User: What chemical problem does this site on plastocyanin pose for a nanobody?

Reply: It mixes acidic side chains, exposed rings and loop backbone, so a binder must cover nonpolar surface while satisfying the polar groups beside it. All structures and outcomes here are computed, and none rests on a binding measurement.

User: The target is: MSSPAFAATIKLGGDNGELGFYPPSITVKAGETIEFVNNKAFPHNVVFDEDNVPAGVNVDAISHEDYLNGPGEKVTNKFDTPGTYGYYCEPHQGAGMAGKIIVQ

The starting nanobody is: QVQLQESGGGLVQAGGSLRLSCAVSGITISDYFNYWYRQAPGKQRELVAIITPDGKTHYADSAKGRFTISRDNTKNTVYLQMDNLKPEDTAVYYCNAALKYYNYWGQGTQVTVSS

A model of the two together, with the target as the first chain:
């Protein structure tokens, strides 16, 4: 029995230190696992906004508020409810560091 | 009519100190995350320090142990105390107040550190 692979990997910070999620938008199927990997320009985190997730989703349960401070540090998410999930980097929200996951 | 106005920049010798101020009107600073960013010529804007609504502070590695972010809620002002300044700290420093969809920037103040 093989373990499921990650459906997608999202980099926190671009390879040249850009303040963004790479890719900034992805589409996955419900039940697939997404990996967020700390890359450059840390600290970063991944916070979901209750105004930008499907109804009934607990943003506290899916957010990763602790800061990622080193390269290669990672967190994962699995989304069971279809819809669009908006998220942002709290340390860099003023710089517009935000992303979107579309779950089908 | 939200305004963030930085002051306290200038020319300073290496090893010296400066205190930057960010006077804020139109919002209450303790309702927001307050940040200092800096940008040197030809480089990307980088985070320096954060103070959260509940008063917790965080610093970039380049600032730890030398810089201190603080605020005075009665004056609605955010501060950055910069000690032991180095030439690599030369940049325009910006204050920023942000929470979710609300995002406000100052115009910046120049800090120049000579060797």
């Amino acid at each position: 029995m093989s373990s499921p692979a990650f459906a997608a990997t999202i980099k926190l910070g671009g390879d040249n230190g850009e303040l963004g999620f790479y890719p900034p938008s992805i589409t996955v199927k419900a039940g697939e696992t997404i990996e967020f990997v700390n890359n450059k320009a840390f600290p970063h985190n991944v916070v979901f906004d209750e105004d930008n997730v499907p109804a009934g989703v607990n943003v506290d349960a899916i957010s990763h508020e602790d800061y990622l401070n080193g390269p290669g540090e990672k967190v994962t998410n699995k989304f069971d409810t279809p819809g669009t999930y908006g998220y942002y980097c709290e340390p860099h929200q003023g710089a517009g560091m935000a992303g979107k996951i579309i779950v089908q | 009519q939200v305004q963030l106005q930085e002051s306290g920049g200038g020319l300073v010798q290496a090893g010296g100190s400066l205190r930057l101020s960010c006077a804020v009107s139109g919002i209450t600073i303790s309702d927001y995350f307050n940040y200092w960013y800096r940008q040197a010529p030809g480089k990307q804007r980088e985070l320096v320090a954060i103070i959260t609504p509940d008063g917790k502070t965080h610093y970039a590695d380049s600032a730890k142990g030398r810089f201190t972010i603080s605020r005075d809620n009665t004056k609605n002002t955010v501060y950055l105390q910069m000690d032991n300044l180095k030439p690599e700290d030369t940049a325009v420093y910006y204050c920023n107040a942000a929470l979710k969809y609300y995002n406000y920037w100052g115009q910046g103040t120049q800090v120049t550190v000579s060797s």

Reply: Numbering is sequential along each chain, not by an antibody scheme. Each round is compared with the reference, the best design so far.

User: The binder's His58, in CDR2, rests against target Tyr67. What's the predicted binding outcome of H58F?

Reply: An improvement, so this becomes the reference. Phe58 keeps Tyr67 and adds target Pro43 and Asn69, though binder Tyr101 loses touch with target Asp51. A nonpolar ring probably suits the tyrosine and proline better than polar histidine does.

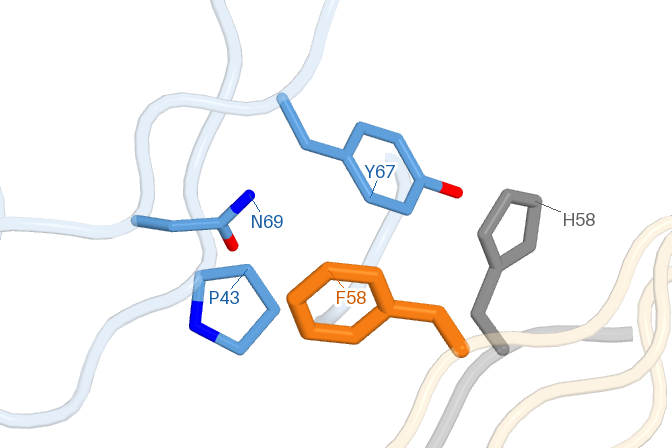
H58F with target Pro43, Tyr67 and Asn69; close-ups show the old side chain in gray, the new in orange and target residues in blue. Only one of the repeated predictions is pictured each time, with dashes for its possible hydrogen bonds; the text goes by what most predictions agree on, which may be fewer bonds.

User: Binder Tyr101, in CDR3, hydrogen-bonds to target Asp49. Does Y101K raise, lower or preserve predicted binding?

Reply: It raises it, and the swap is kept. Lys101 has no lasting target contact, so contacts don't explain the gain. General attraction to the nearby acidic residues is one possibility.

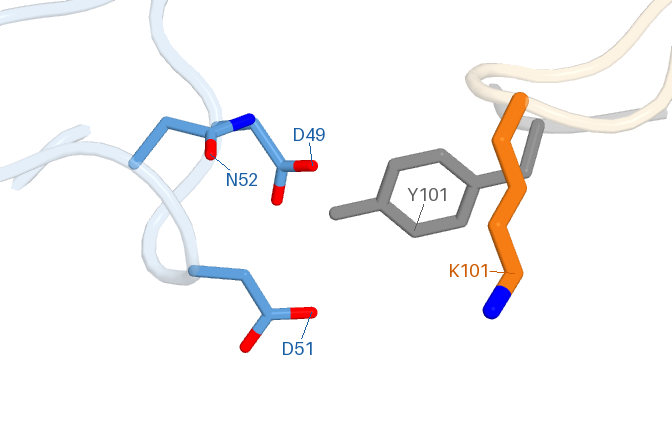
Y101K with target Asp49, Asp51 and Asn52.

User: Binder Lys100, in CDR3, forms a salt bridge with target Asp49 and a backbone hydrogen bond to Gln93. Is the K100G version predicted to bind better than the reference?

Reply: No, far more poorly, and no reliable complex emerges. Glycine removes the charge and may loosen the loop.

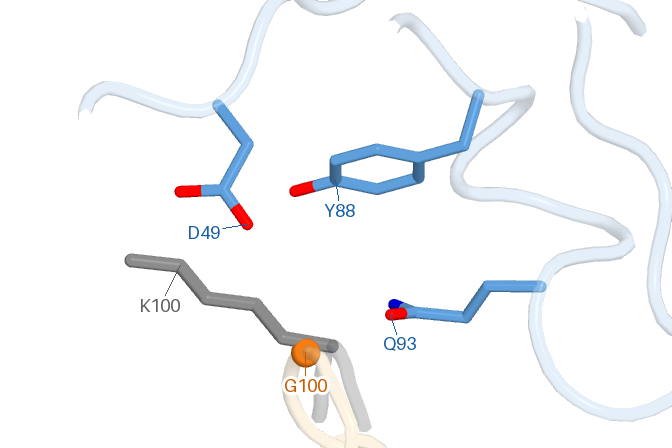
K100G with target Asp49, Tyr88 and Gln93.

User: Binder Asn103, in CDR3, lies against target Gly94 and hydrogen-bonds to its backbone. Report the expected outcome of N103D.

Reply: Likely much impaired, with no dependable binding geometry. Aspartate lacks the amide's hydrogen-bond donor and brings negative charge toward an acidic target; either could be responsible.

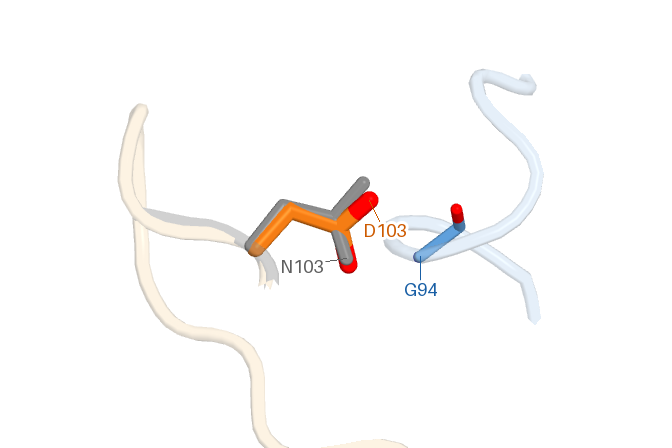
N103D laid onto the earlier design's pose, with target Gly94.

User: Back to binder Lys100, which touches target Asp49 and Gln93. What's the predicted outcome of K100Y?

Reply: A large reduction, leaving the binder's placement uncertain. Both a tiny and a bulky neutral residue fare badly, suggesting that lysine's charge or slender reach matters.

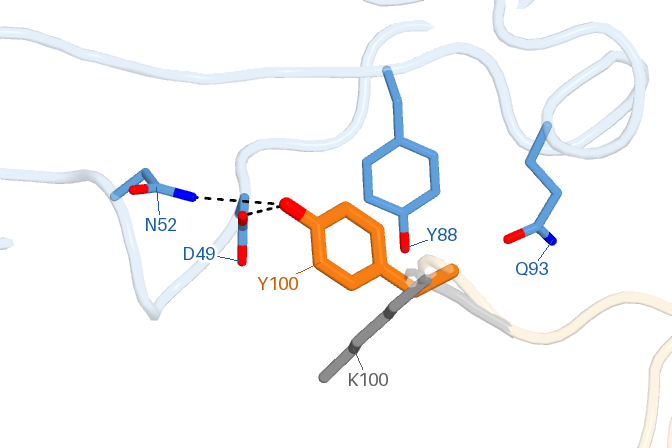
K100Y with target Asp49, Asn52, Tyr88 and Gln93.

User: Binder Asp31, in CDR1, has no stable contact. In CDR2, Ile50 meets target Tyr67 and Pro91, while Phe58 meets Pro43, Tyr67 and Asn69. Do D31R, I50F and F58I together raise, lower or preserve predicted binding?

Reply: They raise it, and all three enter the reference. Phe50 covers Tyr67 and Pro91, Ile58 retains only Tyr67, and Arg31 makes no lasting contact. The ring may fit better at 50, or the added positive charge may help, but no swap can be credited alone.

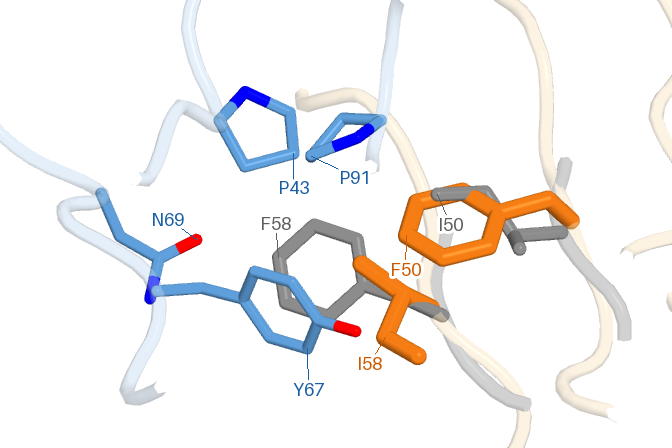
F58I and I50F with target Pro43, Tyr67, Asn69 and Pro91.

User: Binder Phe33, in CDR1, leans on target Glu90. Lys100 now holds only its backbone bond to Gln93, and Asn103 bonds to Gly94. Is the version with F33V, K100T and N103Y a better predicted binder?

Reply: No, a much poorer one, without a trustworthy pose. Losing lysine fits the earlier results at 100, though the other swaps may contribute.

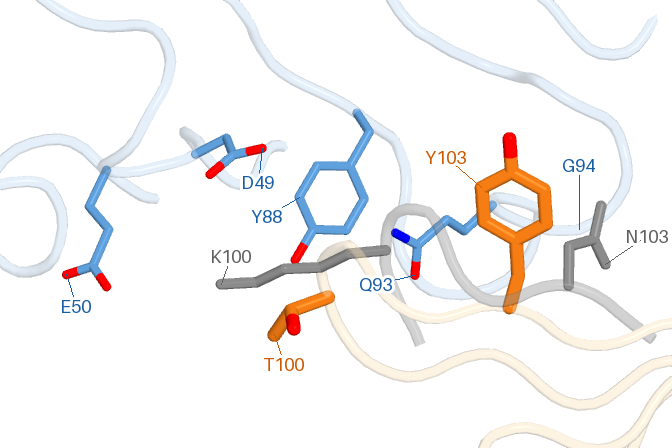
K100T and N103Y with target Asp49, Glu50, Tyr88, Gln93 and Gly94.

User: In CDR2, binder Thr52 grazes target Tyr67 and Tyr59 grazes Pro43; Asn103 sits bonded against Gly94. Report the expected outcome of T52I, Y59L and N103T together.

Reply: Likely impaired. Ile52 still only brushes Tyr67, and Leu59 has no steady contact. Thr103 keeps the backbone bond but loses the close fit against Gly94, which is one possible cause among these changes.

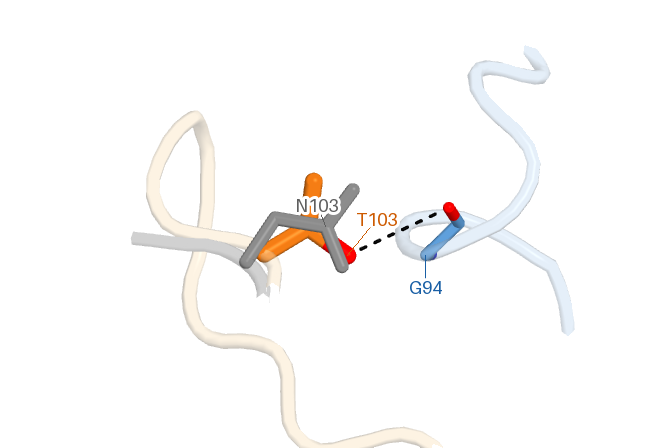
N103T with target Gly94.

User: Binder Ile58 rests on target Tyr67. What's the predicted outcome of I58H?

Reply: A large reduction. Histidine still touches Tyr67, but binder Leu47, in the framework, loses target Pro43. As in the first round, this position seems to prefer a nonpolar side chain.

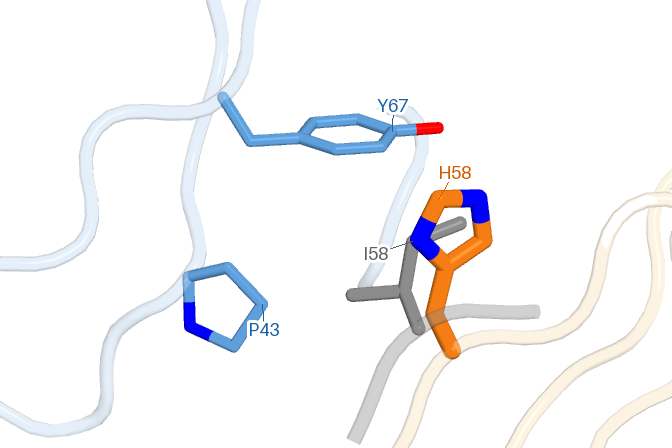
I58H with target Pro43 and Tyr67.

User: Binder Phe33 meets target Glu90, Phe50 meets Tyr67 and Pro91, and Asn103 bonds to Gly94. Do F33L, F50L and N103D together raise, lower or preserve predicted binding?

Reply: They lower it sharply, and no credible complex forms. N103D was already damaging alone, so this says little about the leucines.

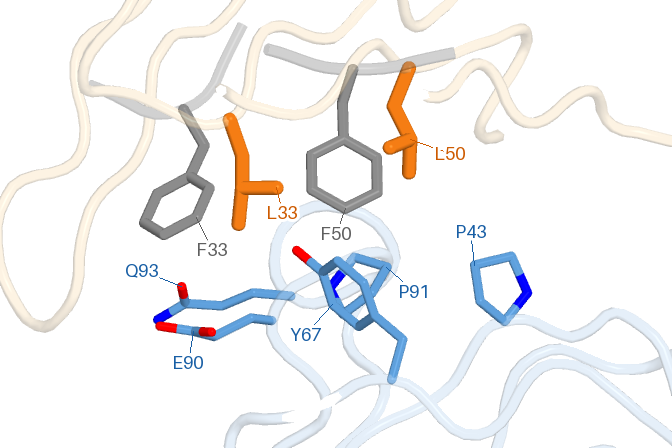
F33L and F50L with target Pro43, Tyr67, Glu90, Pro91 and Gln93.

User: Binder Leu99, in CDR3, only skims target Gln93. Is the L99G version a better predicted binder?

Reply: No, they're on par, so leucine stays. Gly99 also skims Gln93, and binder Lys100 loses its backbone bond to that residue. Neither the leucine side chain nor that bond appears essential.

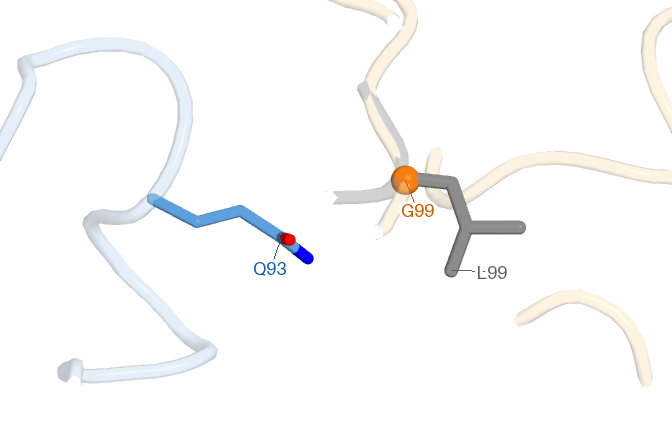
L99G with target Gln93.

User: Return to binder Ile58, against target Tyr67. Report the expected outcome of I58V.

Reply: Likely comparable, and the reference keeps isoleucine. Valine touches both Tyr67 and Pro43, so a smaller branched hydrocarbon seems sufficient.

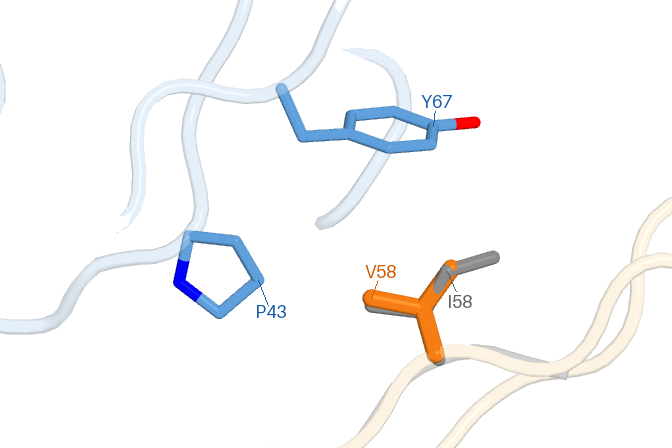
I58V with target Pro43 and Tyr67.

User: Binder Asn96, at the base of CDR3, lightly touches target Gly94. What's the predicted outcome of N96L?

Reply: A large reduction. Leucine sits more firmly against Gly94, but binder Asn103 loses its bond there, and framework Tyr37 and Leu47 lose target Ala95 and His92, respectively. Leucine may nudge the target loop away from its other partners.

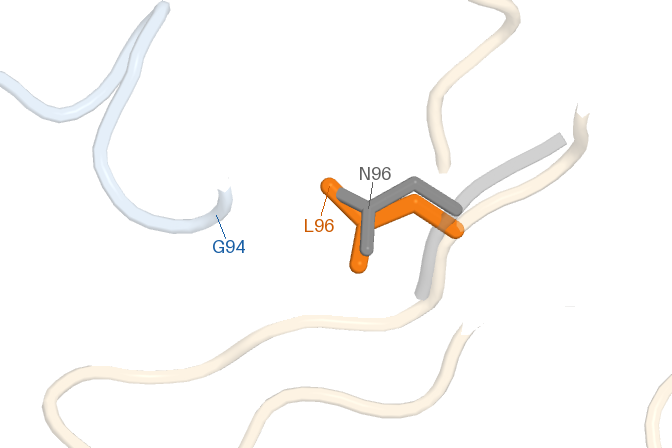
N96L with target Gly94.

User: Binder Ile58 touches target Tyr67, Asn96 brushes Gly94, and Ala98 in CDR3 lies against Gln93. Do I58L, N96L and A98L together raise, lower or preserve predicted binding?

Reply: They lower it greatly, with no convincing docked arrangement. N96L could account for that, so the other swaps can't be judged individually.

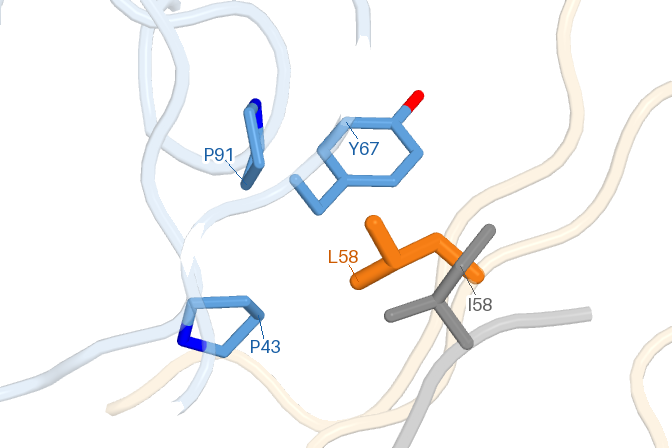
I58L with target Pro43, Tyr67 and Pro91.

User: Binder Tyr35, in CDR1, lies on target Pro91 and hydrogen-bonds to Gln93 and the Glu90 backbone. Phe50 covers Tyr67 and Pro91, and Tyr59 grazes Pro43. Is the version with Y35H, F50V and Y59R a better predicted binder?

Reply: No, a far poorer one, whose pose is unresolved. Shrinking both side chains over Pro91 plausibly hollows out the interface, but the causes aren't separated.

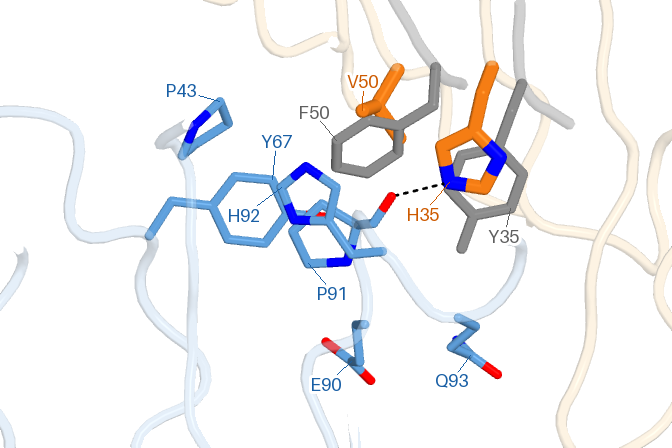
Y35H and F50V with target Pro43, Tyr67, Glu90, Pro91, His92 and Gln93.

User: Take binder Tyr35 and Phe50 with those same contacts, plus Lys100, whose backbone bonds to target Gln93. Report the expected outcome of Y35T, F50V and K100R together.

Reply: Likely impaired. Arg100 keeps the backbone bond and forms salt bridges with target Asp49 and Asp51, but Thr35 and Val50 merely graze Pro91. Binder Leu47 gains Pro91, while Tyr37 loses His92. The salt bridges apparently cannot repay the lost aromatic contacts and hydrogen bonds.

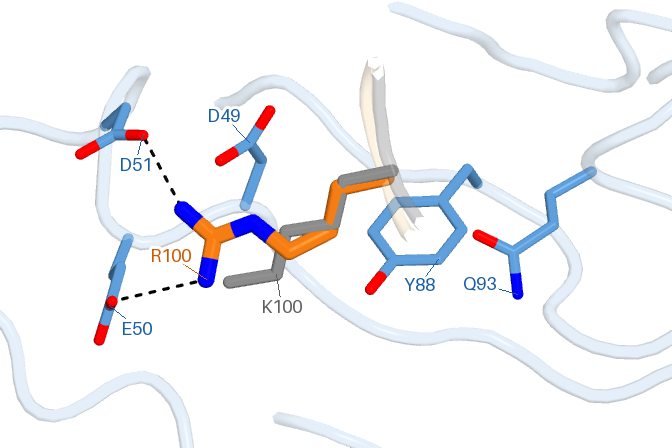
K100R with target Asp49, Glu50, Asp51, Tyr88 and Gln93.

User: Binder Phe33 leans on target Glu90. What's the predicted outcome of F33W?

Reply: A reduction. Tryptophan also leans on Glu90, so the contacts don't explain it; the larger ring may fit less comfortably.

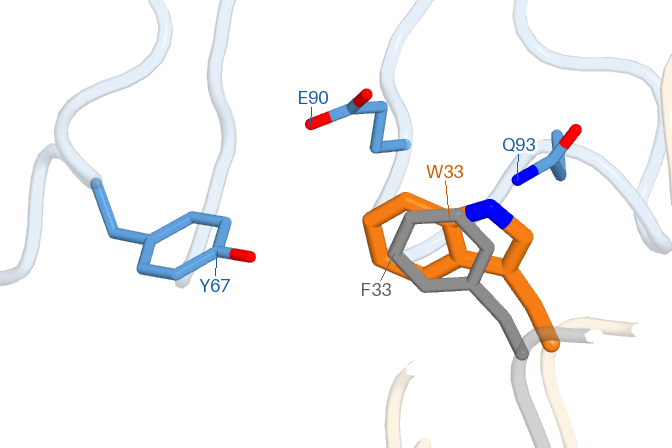
F33W with target Tyr67, Glu90 and Gln93.

User: Binder Phe50 covers target Tyr67 and Pro91. Does F50H raise, lower or preserve predicted binding?

Reply: It lowers it steeply, and the binder has no well-defined placement. Both isoleucine and phenylalanine support a complex here, so histidine's polarity is the likely problem.

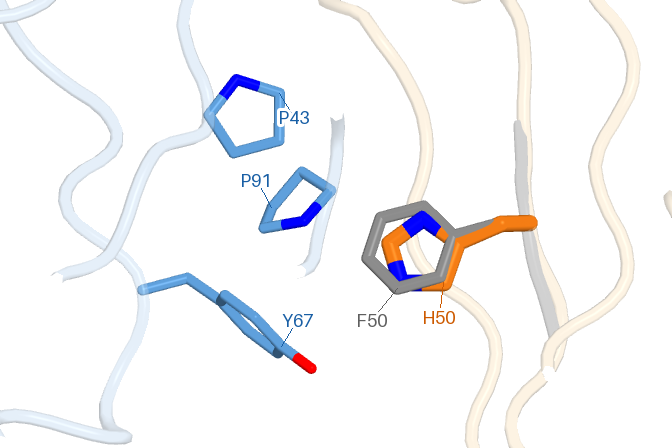
F50H laid onto the earlier design's pose, with target Pro43, Tyr67 and Pro91.

User: Which design is best overall?

Reply: The one from round six, carrying D31R, I50F, H58I and Y101K relative to the start. It is predicted to bind far better than the starting nanobody, with a confidently modelled interface.

Its sequence is: QVQLQESGGGLVQAGGSLRLSCAVSGITISRYFNYWYRQAPGKQRELVAFITPDGKTIYADSAKGRFTISRDNTKNTVYLQMDNLKPEDTAVYYCNAALKKYNYWGQGTQVTVSS

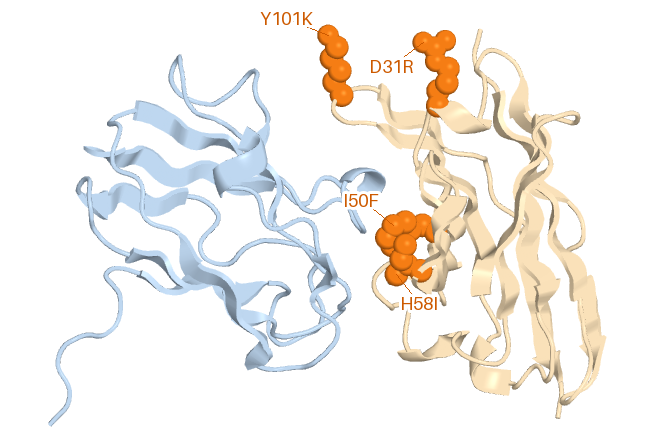
The whole final complex, with the target pale blue, the binder pale orange and side chains that differ from the start as orange spheres.

User: What does this target want from a binder?

Reply: The predictions favor nonpolar cover over target Pro43, Tyr67 and Pro91: phenylalanine at binder position 50 and isoleucine or valine at 58, with Leu47 alongside.

They also favor hydrogen bonds to the target backbone from Glu90 to Gly94, supplied by binder Tyr35, Tyr37, Asn103 and Trp105, although only Asn103 is swapped alone. Binder Phe33 suits Glu90, and Asn96 appears to leave the loop well seated. Lysine is favored at 100 and 101, even without lasting salt bridges, while position 99 tolerates glycine.

The predictions argue against histidine at 50 or 58, aspartate at 103, leucine at 96, tryptophan at 33, glycine or tyrosine at 100, and shrinking the rings at 35 and 50 together.